# Reading a minibinder interface, side chain by side chain

Our target is a sortase-like acyltransferase.

Target sequence: MPVTLRPLDPEHFPAWLERSRAEYAQDLVALGHPPEDARRQADESMTHSFPSGASTPDQAVFDVIDEDGENVGYLWIGPDRSDDPGAWWVWDIVIDTARRGRGLGRTAMLLAEEYARERGAHTLGLSVFGFNTGARGLYASLGYKTTSVKMRKRLDRPSDDVRPADEGA

Starting binder: GDERILAIARALRQEVEDNKEDFIRSGKMMPVVRELLRILRELAAAATPGNKEIQEAIRQAIEALRVN

Backbone model:
Amino acid sequence: MPVTLRPLDPEHFPAWLERSRAEYAQDLVALGHPPEDARRQADESMTHSFPSGASTPDQAVFDVIDEDGENVGYLWIGPDRSDDPGAWWVWDIVIDTARRGRGLGRTAMLLAEEYARERGAHTLGLSVFGFNTGARGLYASLGYKTTSVKMRKRLDRPSDDVRPADEGA
Amino acid sequence: GDERILAIARALRQEVEDNKEDFIRSGKMMPVVRELLRILRELAAAATPGNKEIQEAIRQAIEALRVN
């Protein structure tokens, strides 16, 4: 059986939404927000994304179903909130830890791209940390192009490439 | 093992410190910040219970994400 994206069952969507809201609030607390502010911000963000309290074609949440029919994670995609309605974004992708390393993330991304294309998207964007070379390699192999790179150099040492010729001769 | 987990946590802290201002200011970066927090929680769960060195390294990585 192929790997599939199954639209999150409407009966199960409220539970997914509550789990996602709670995790988002927990993340904000970990980042230093007071708990009441974290709950309010998470609630506002999730209500903004899902004003009807359900997934929609333009705010799509899927279960990732593996070859054995098991639910191995979820994926959330939708417009990136720019002025371009055809620019979509990966808002969350989670593959259960025990199931990683099986190419499930690659297949889920290919299926998400097809879904977005069928809904009129002409780009699907994402962000990834520079240190995450595995994910960067995966996305490059799928045809994702870097749109910007932020770079930084520590300056607490002299550069190895430059010698002060007048001073060191 | 715990040595590998500690090394990863310290590398993540360094990466956060090098990119700190970007993590907090963009709505499009929030999925990445949330994924980092999931990774840190997974590292904590994989470590030997009570390993204070790893717990401190993870705490420092999370602290680096905070806005002053």

Every structure and every shift in binding here is computed, and none has been checked by experiment.

## Helix 2 and the binder's tail

We begin with M30I+R34M+R66I, which is predicted to diminish binding. On the binder, it puts a branched side chain at position 30 of helix 2 and swaps arginines for hydrophobic residues at 34, in the same helix, and 66, in the C-terminal tail. Neither the start nor this mutant can be placed reliably on the target, so we have no contacts to explain the result. We keep the start.

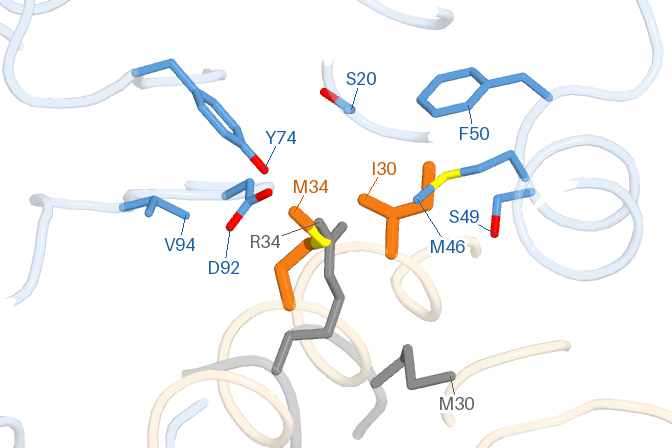
R34M and M30I near target S20, M46, Y74 and D92, with old side chains in gray, new ones in orange and target residues in blue. Each close-up shows one of several predicted models, with close polar atoms joined by dashes; the text counts only contacts that most of the models share.

Next comes D22Y+R66L, a poorer predicted binder than the start. An acid on binder helix 1 becomes aromatic, and the tail again loses its arginine. Those charges may matter, but with the binding geometry still uncertain, we can only guess. The start stays.

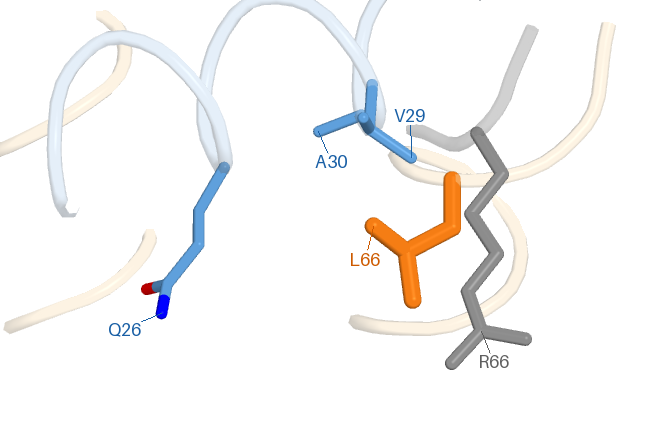
R66L near target Q26, V29 and A30, with the old binder laid onto the new pose.

Now take R41T, on helix 2. It is predicted to boost binding. A long, positive side chain gives way to a short, polar one that makes no lasting contact with the target, so the contacts leave the gain unexplained. This mutant becomes the best design so far, and we build on it.

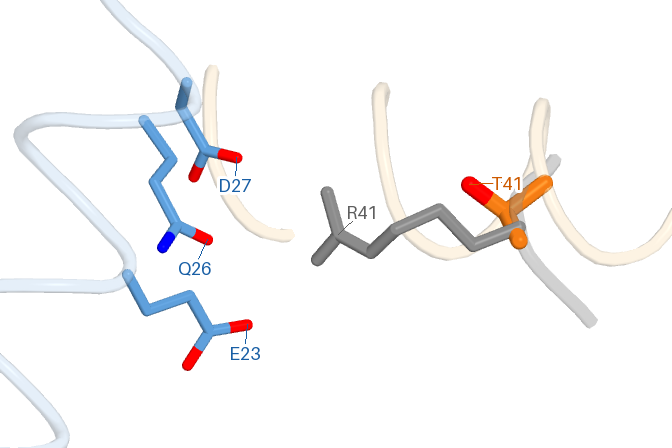
R41T beside target E23, Q26 and D27.

Adding E35Q+L36A, in the middle of helix 2, gives a far better predicted binder. Both positions lie against target F129 before and after. Nearby, binder R34 gains a hydrogen bond to target S20, and binder L37 meets target L31. Shedding a charge and some bulk beside an aromatic ring may let the helix sit more snugly, though we cannot divide the credit. Both substitutions go forward.

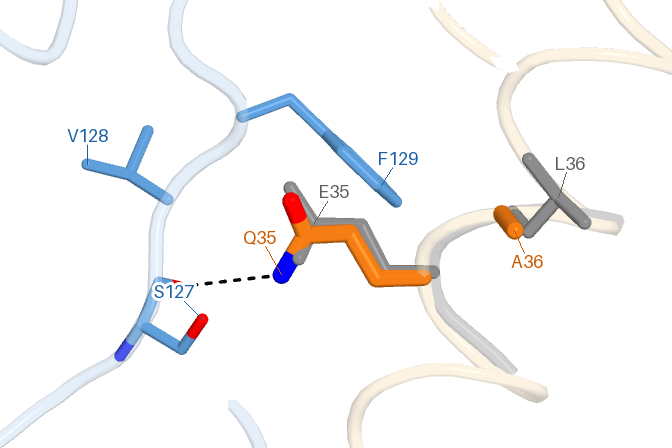
E35Q and L36A with target S127, V128 and F129.

## Around target L31, R152 and F131

The mutant L37M+I62K is predicted to boost binding again. On helix 2, the flexible methionine keeps leucine's contacts with target D27 and L31. On helix 3, lysine rests against target L31 as isoleucine did, which its long hydrocarbon stem allows. Elsewhere, binder K28 reaches target D80 and binder R66 reaches target G32, while binder R34 loses its hydrogen bond to target S20. That suggests a small shift in how the whole binder sits. We keep the pair.

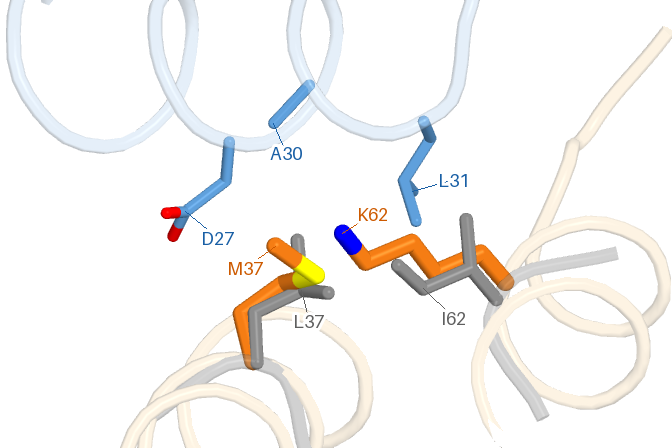
L37M and I62K next to target D27, A30 and L31.

With Q14E+N68Q, predicted binding is essentially unchanged. On binder helix 1, Q14 leans on target R152, whereas the glutamate only grazes it, despite their opposite charges. At the binder's last position, a faint contact with target H33 disappears. Binder E15 does gain a hydrogen bond to the backbone of target F131, but there is no net benefit, and neither substitution is retained.

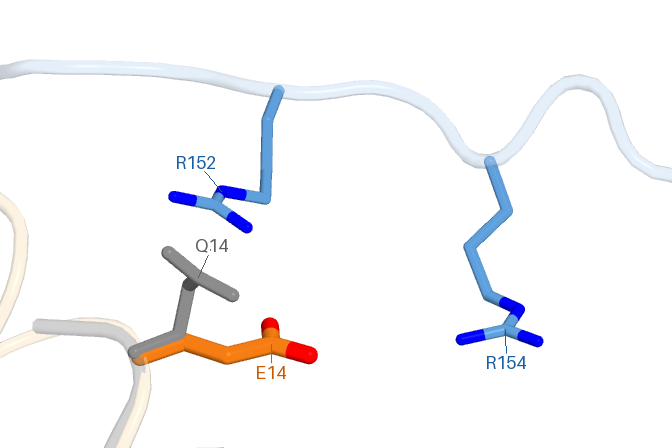
Q14E with target R152 and R154.

L12M, also on helix 1, makes a better predicted binder. Leucine and methionine both nestle against target F129 and F131, but an unbranched, sulfur-containing chain may adapt better to those rings. Over on helix 2, binder R34 now hydrogen-bonds to the side chain and backbone of target S20, so part of the benefit could be indirect. Here a single substitution earns the credit, and M12 joins the best design so far.

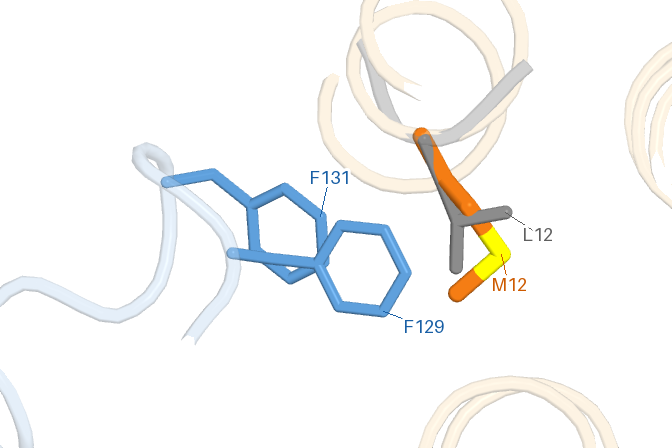
L12M alongside target F129 and F131.

## The target's tryptophans and the flanking contacts

What about P31I, near the beginning of helix 2? It is predicted to diminish binding. The proline sits against target W91, and isoleucine touches both W91 and D92. Binder M30 gains contact with target M46, and binder R34 bonds to target Y74. However, binder R34 and Q35 lose their hydrogen bonds to the target backbone at S20 and S127, respectively, and binder K28 loses its packing against target D80. Compact proline is comfortable in a helix's first turn and may keep these neighbours aligned, so it stays.

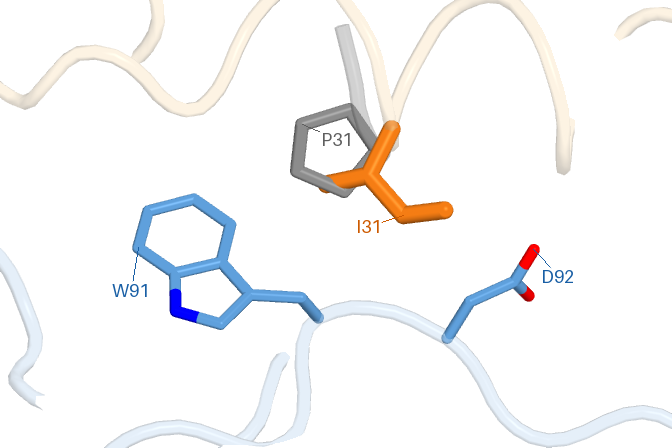
P31I next to target W91 and D92.

M30F+M37L leaves predicted binding about where it was. On helix 2, phenylalanine keeps methionine's contacts with target Y24 and W76 and adds M46, while leucine at 37 still meets target D27 and L31. Binder R34 trades its hydrogen bonds to target S20 for contact with target E23 and a salt bridge to target D27. Either both sites tolerate these hydrophobic alternatives or the effects cancel. We keep both methionines.

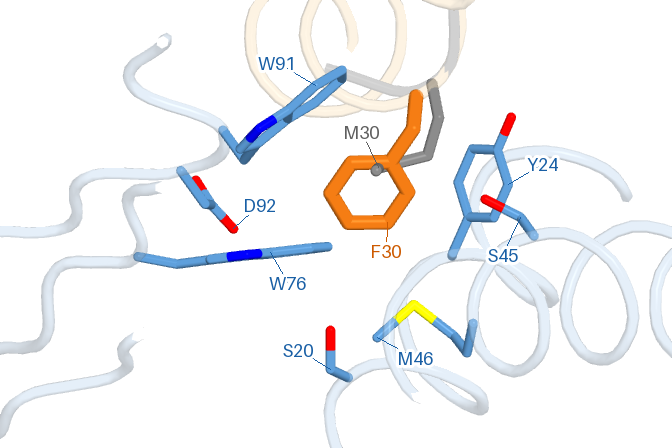
M30F among target Y24, M46, W76 and W91.

Our next mutant, K28F+V33R, is a poorer predicted binder. On helix 2, K28 lies along target D80, W89 and W91 and hydrogen-bonds to the D80 backbone; phenylalanine keeps only the tryptophans. Binder V33 touches target Y24 and L31, and arginine adds target L28 and a hydrogen bond to Y24. In the tail, binder R66 gains contact with target H33 but loses its bond to the target L31 backbone, and the backbone of binder V67 lets go of target H33. A long, charged residue in this largely hydrophobic patch may displace the tail, although losing the lysine could matter as much. Both substitutions are dropped.

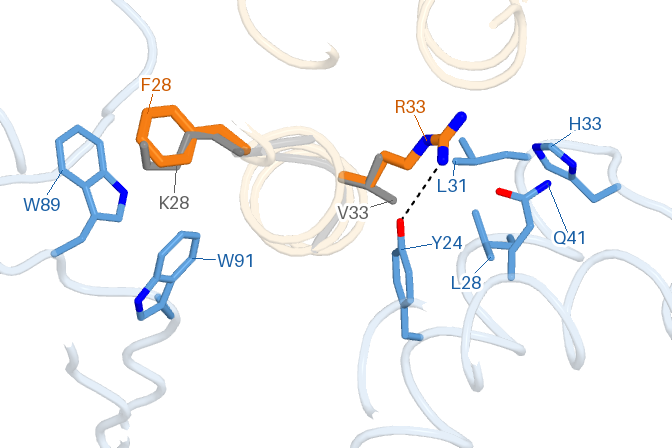
V33R and K28F with target Y24, L28, L31, W89 and W91.

Now we see Q14E on its own, and it makes no appreciable difference to predicted binding. Glutamate lies against target R152 just as glutamine does, with no salt bridge appearing. Simply placing opposite charges side by side does not guarantee a gain. Q14 remains.

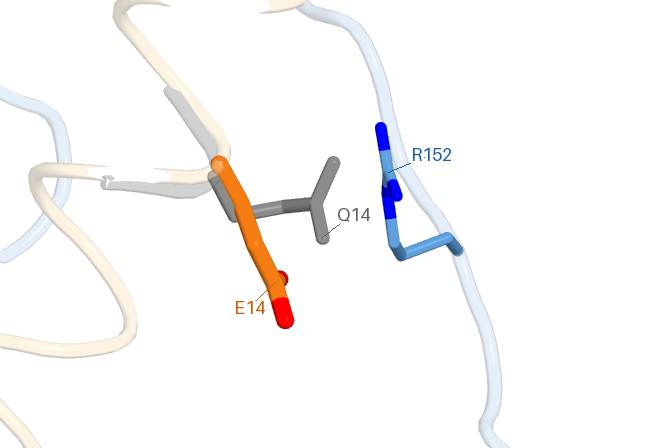
Q14E beside target R152.

For I8M+K28H, the prediction is roughly level with the best design so far. Position 8, on binder helix 1, touches target F131 either way. Histidine at 28 preserves the bond to the target D80 backbone and the contacts with target W89 and W91, though it fits less closely against D80. Binder E15 gains a bond to the target F131 backbone, binder R34 exchanges its bonds to target S20 for a salt bridge with target D27, and binder N19 leaves target K150. These trades appear to balance, and we carry neither substitution forward.

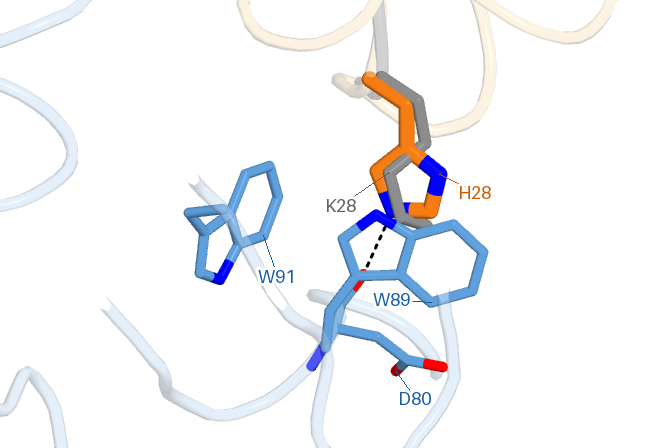
K28H with target D80, W89 and W91.

## The target helix around S20 and Y24

Consider R34W, on helix 2. It is predicted to diminish binding sharply. The arginine hydrogen-bonds to the side chain and backbone of target S20, forms a salt bridge with target E23 and rests on target Y24. With tryptophan, the binder no longer has a dependable placement. A rigid, neutral ring presumably cannot replace arginine's reach, charge and multiple hydrogen-bond donors. We keep R34.

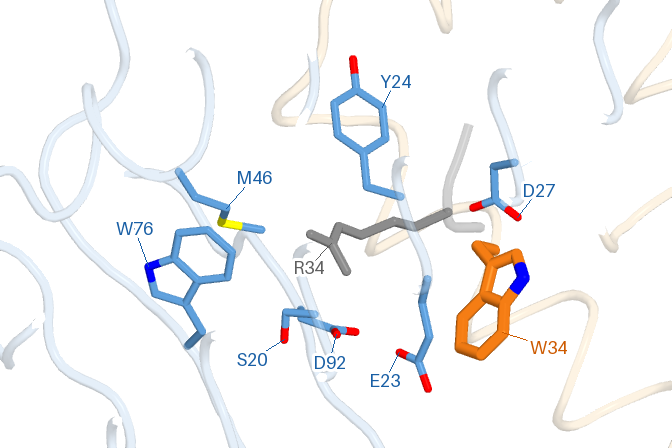
R34W among target S20, E23, Y24 and D27.

The triple mutant N19E+D22E+R34Y is a far poorer predicted binder. Beforehand, binder N19 touches target K150 and binder D22 forms a salt bridge with it, both from helix 1. Afterwards, the complex is too uncertain for us to read contacts. Given R34W, losing the arginine is the likeliest cause, but the glutamates may contribute. All three are discarded.

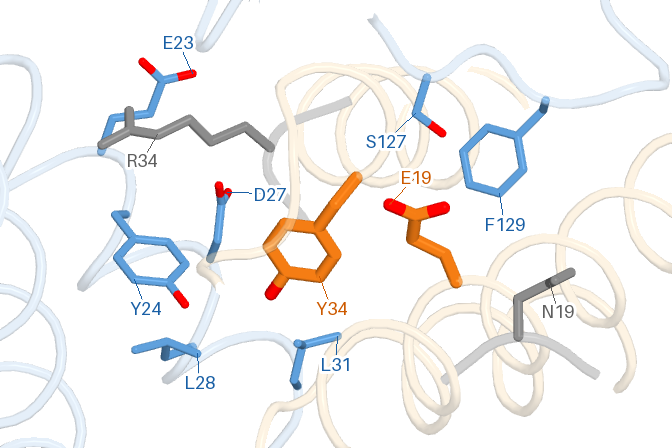
R34Y and N19E, with the mutant laid onto the earlier design's pose, near target E23, Y24, D27, S127 and F129.

## The target loops at F129, R81 and H33

M12L+A36L, which restores two of the starting leucines, is predicted to diminish binding. Binder position 12 keeps target F131 but loses F129, while the larger residue at 36 now spans both rings. Binder E15 gains contacts with target G130 and F131, and binder F23 meets target F129. Meanwhile, binder V16, N19 and K28 lose their packing against target F129, K150 and D80, respectively. The leucines seem to rearrange the fit around the rings. This agrees with L12M alone, but leaves the separate effect of A36L unknown. M12 and A36 stay.

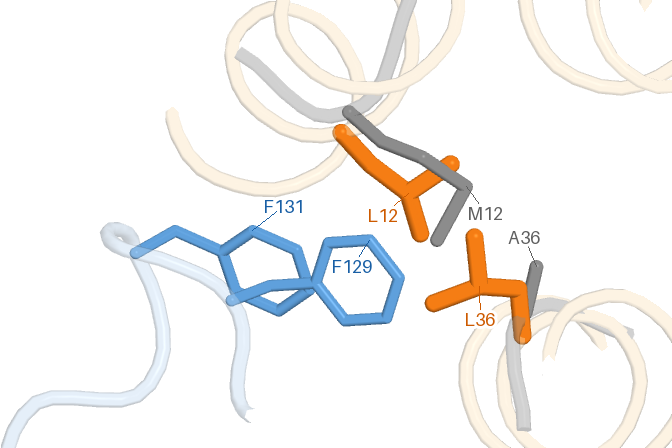
M12L and A36L against target F129 and F131.

In the loop joining binder helices 1 and 2, G27D yields a much poorer predicted binder. The glycine's backbone hydrogen-bonds to target R81, whereas aspartate only brushes target H48, R81 and W91. Binder K28 loses its bond to the target D80 backbone, binder D18 its backbone bond to target K150, and binder Q14 its contact with target R152. New contacts from binder E15, D18 and R34 to target F131, R152 and Y74, respectively, do not compensate. The turn probably needs glycine's small size or backbone freedom, and we leave it in place.

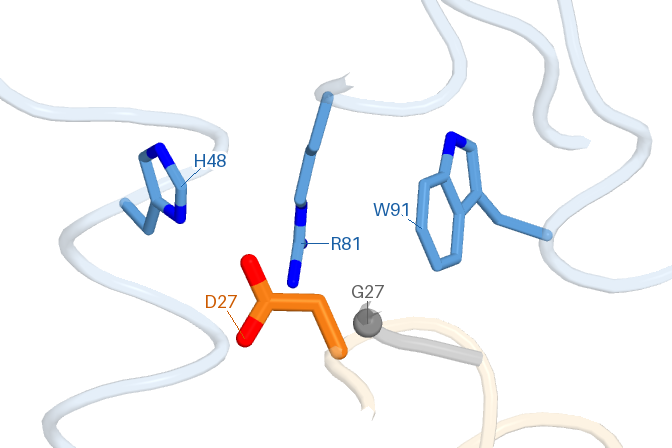
G27D near target H48, R81 and W91.

Then we have F23W+T41R+V67L, which is predicted to boost binding. On helix 1, phenylalanine skims target S127, and tryptophan makes similarly light contact with S127 and F129. On helix 2, arginine forms a salt bridge with target D27 where threonine had no steady partner. In the tail, leucine keeps valine's backbone hydrogen bond to target H33 and also settles against target L28 and H33. Binder E15 gains a bond to the target F131 backbone, while binder N19 and K28 lose packing against target K150 and D80, respectively.

The salt bridge and the fuller tail packing are plausible contributors, but neither is isolated. Notice that removing this same arginine helped earlier: its value may depend on its surroundings, or its companions may outweigh a cost. All three substitutions are kept.

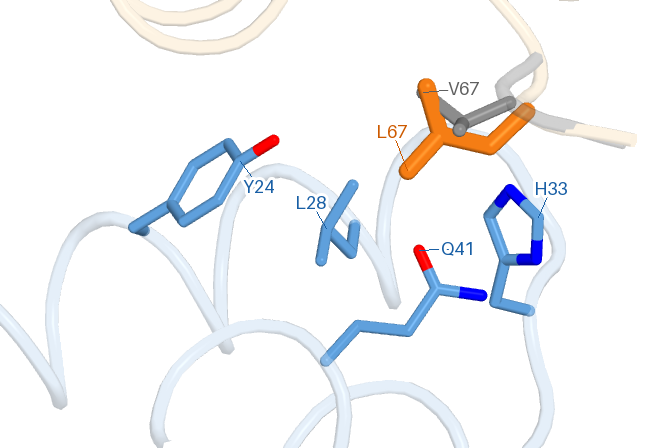
V67L with target Y24, L28, H33 and Q41.

## The whole interface

That last mutant is our best design overall, and a far better predicted binder than the start, with a confidently modelled interface. Since position 41 is arginine again, the net change is L12M+F23W+E35Q+L36A+L37M+I62K+V67L.

Final binder: GDERILAIARAMRQEVEDNKEDWIRSGKMMPVVRQAMRILRELAAAATPGNKEIQEAIRQAKEALRLN

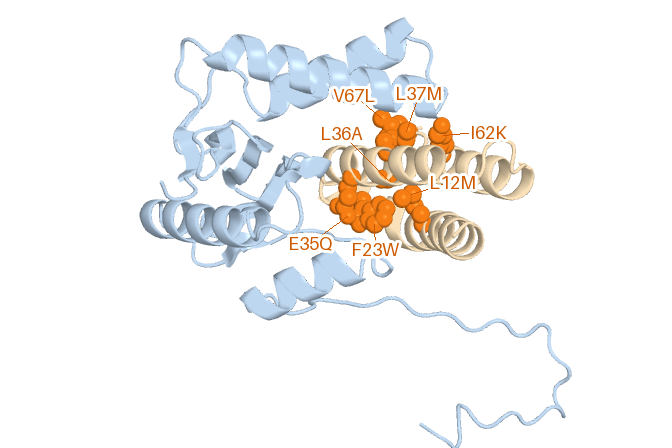
The whole final complex, with the target in pale blue, the binder in pale orange and side chains that differ from the start as orange spheres.

So what does this target want? Around target F129 and F131, the predictions favor a close hydrophobic fit, supplied by binder I8, A11, M12, V16, A36 and I39. Methionine is preferred to leucine at 12, and neutral Q35 with small A36 is strongly favored as a pair. A second patch, on target Y24, L28 and L31, is covered by binder V33, M37, K62, L65 and L67, with hydrophobic binder M30 reaching target Y24 and W76.

Among the polar contacts, the predictions most clearly favor arginine at binder 34, which in the final model bonds to target S20 and pairs with target D92. They also favor glycine at binder 27, proline at 31 and, more tentatively, a residue at 28 that can hydrogen-bond while lying against the target's tryptophans. Salt bridges complete the modelled interface, from binder D18, D22, R38, R41 and E42 to target R152, K150, D92, D27 and R100, respectively, although their separate worth is unknown.

The predictions argue against an aromatic residue at binder 34, aspartate at 27, isoleucine at 31, and phenylalanine at 28 combined with arginine at 33. Above all, they favor side chains that fit the hydrophobic patches while preserving the hydrogen bonds around them.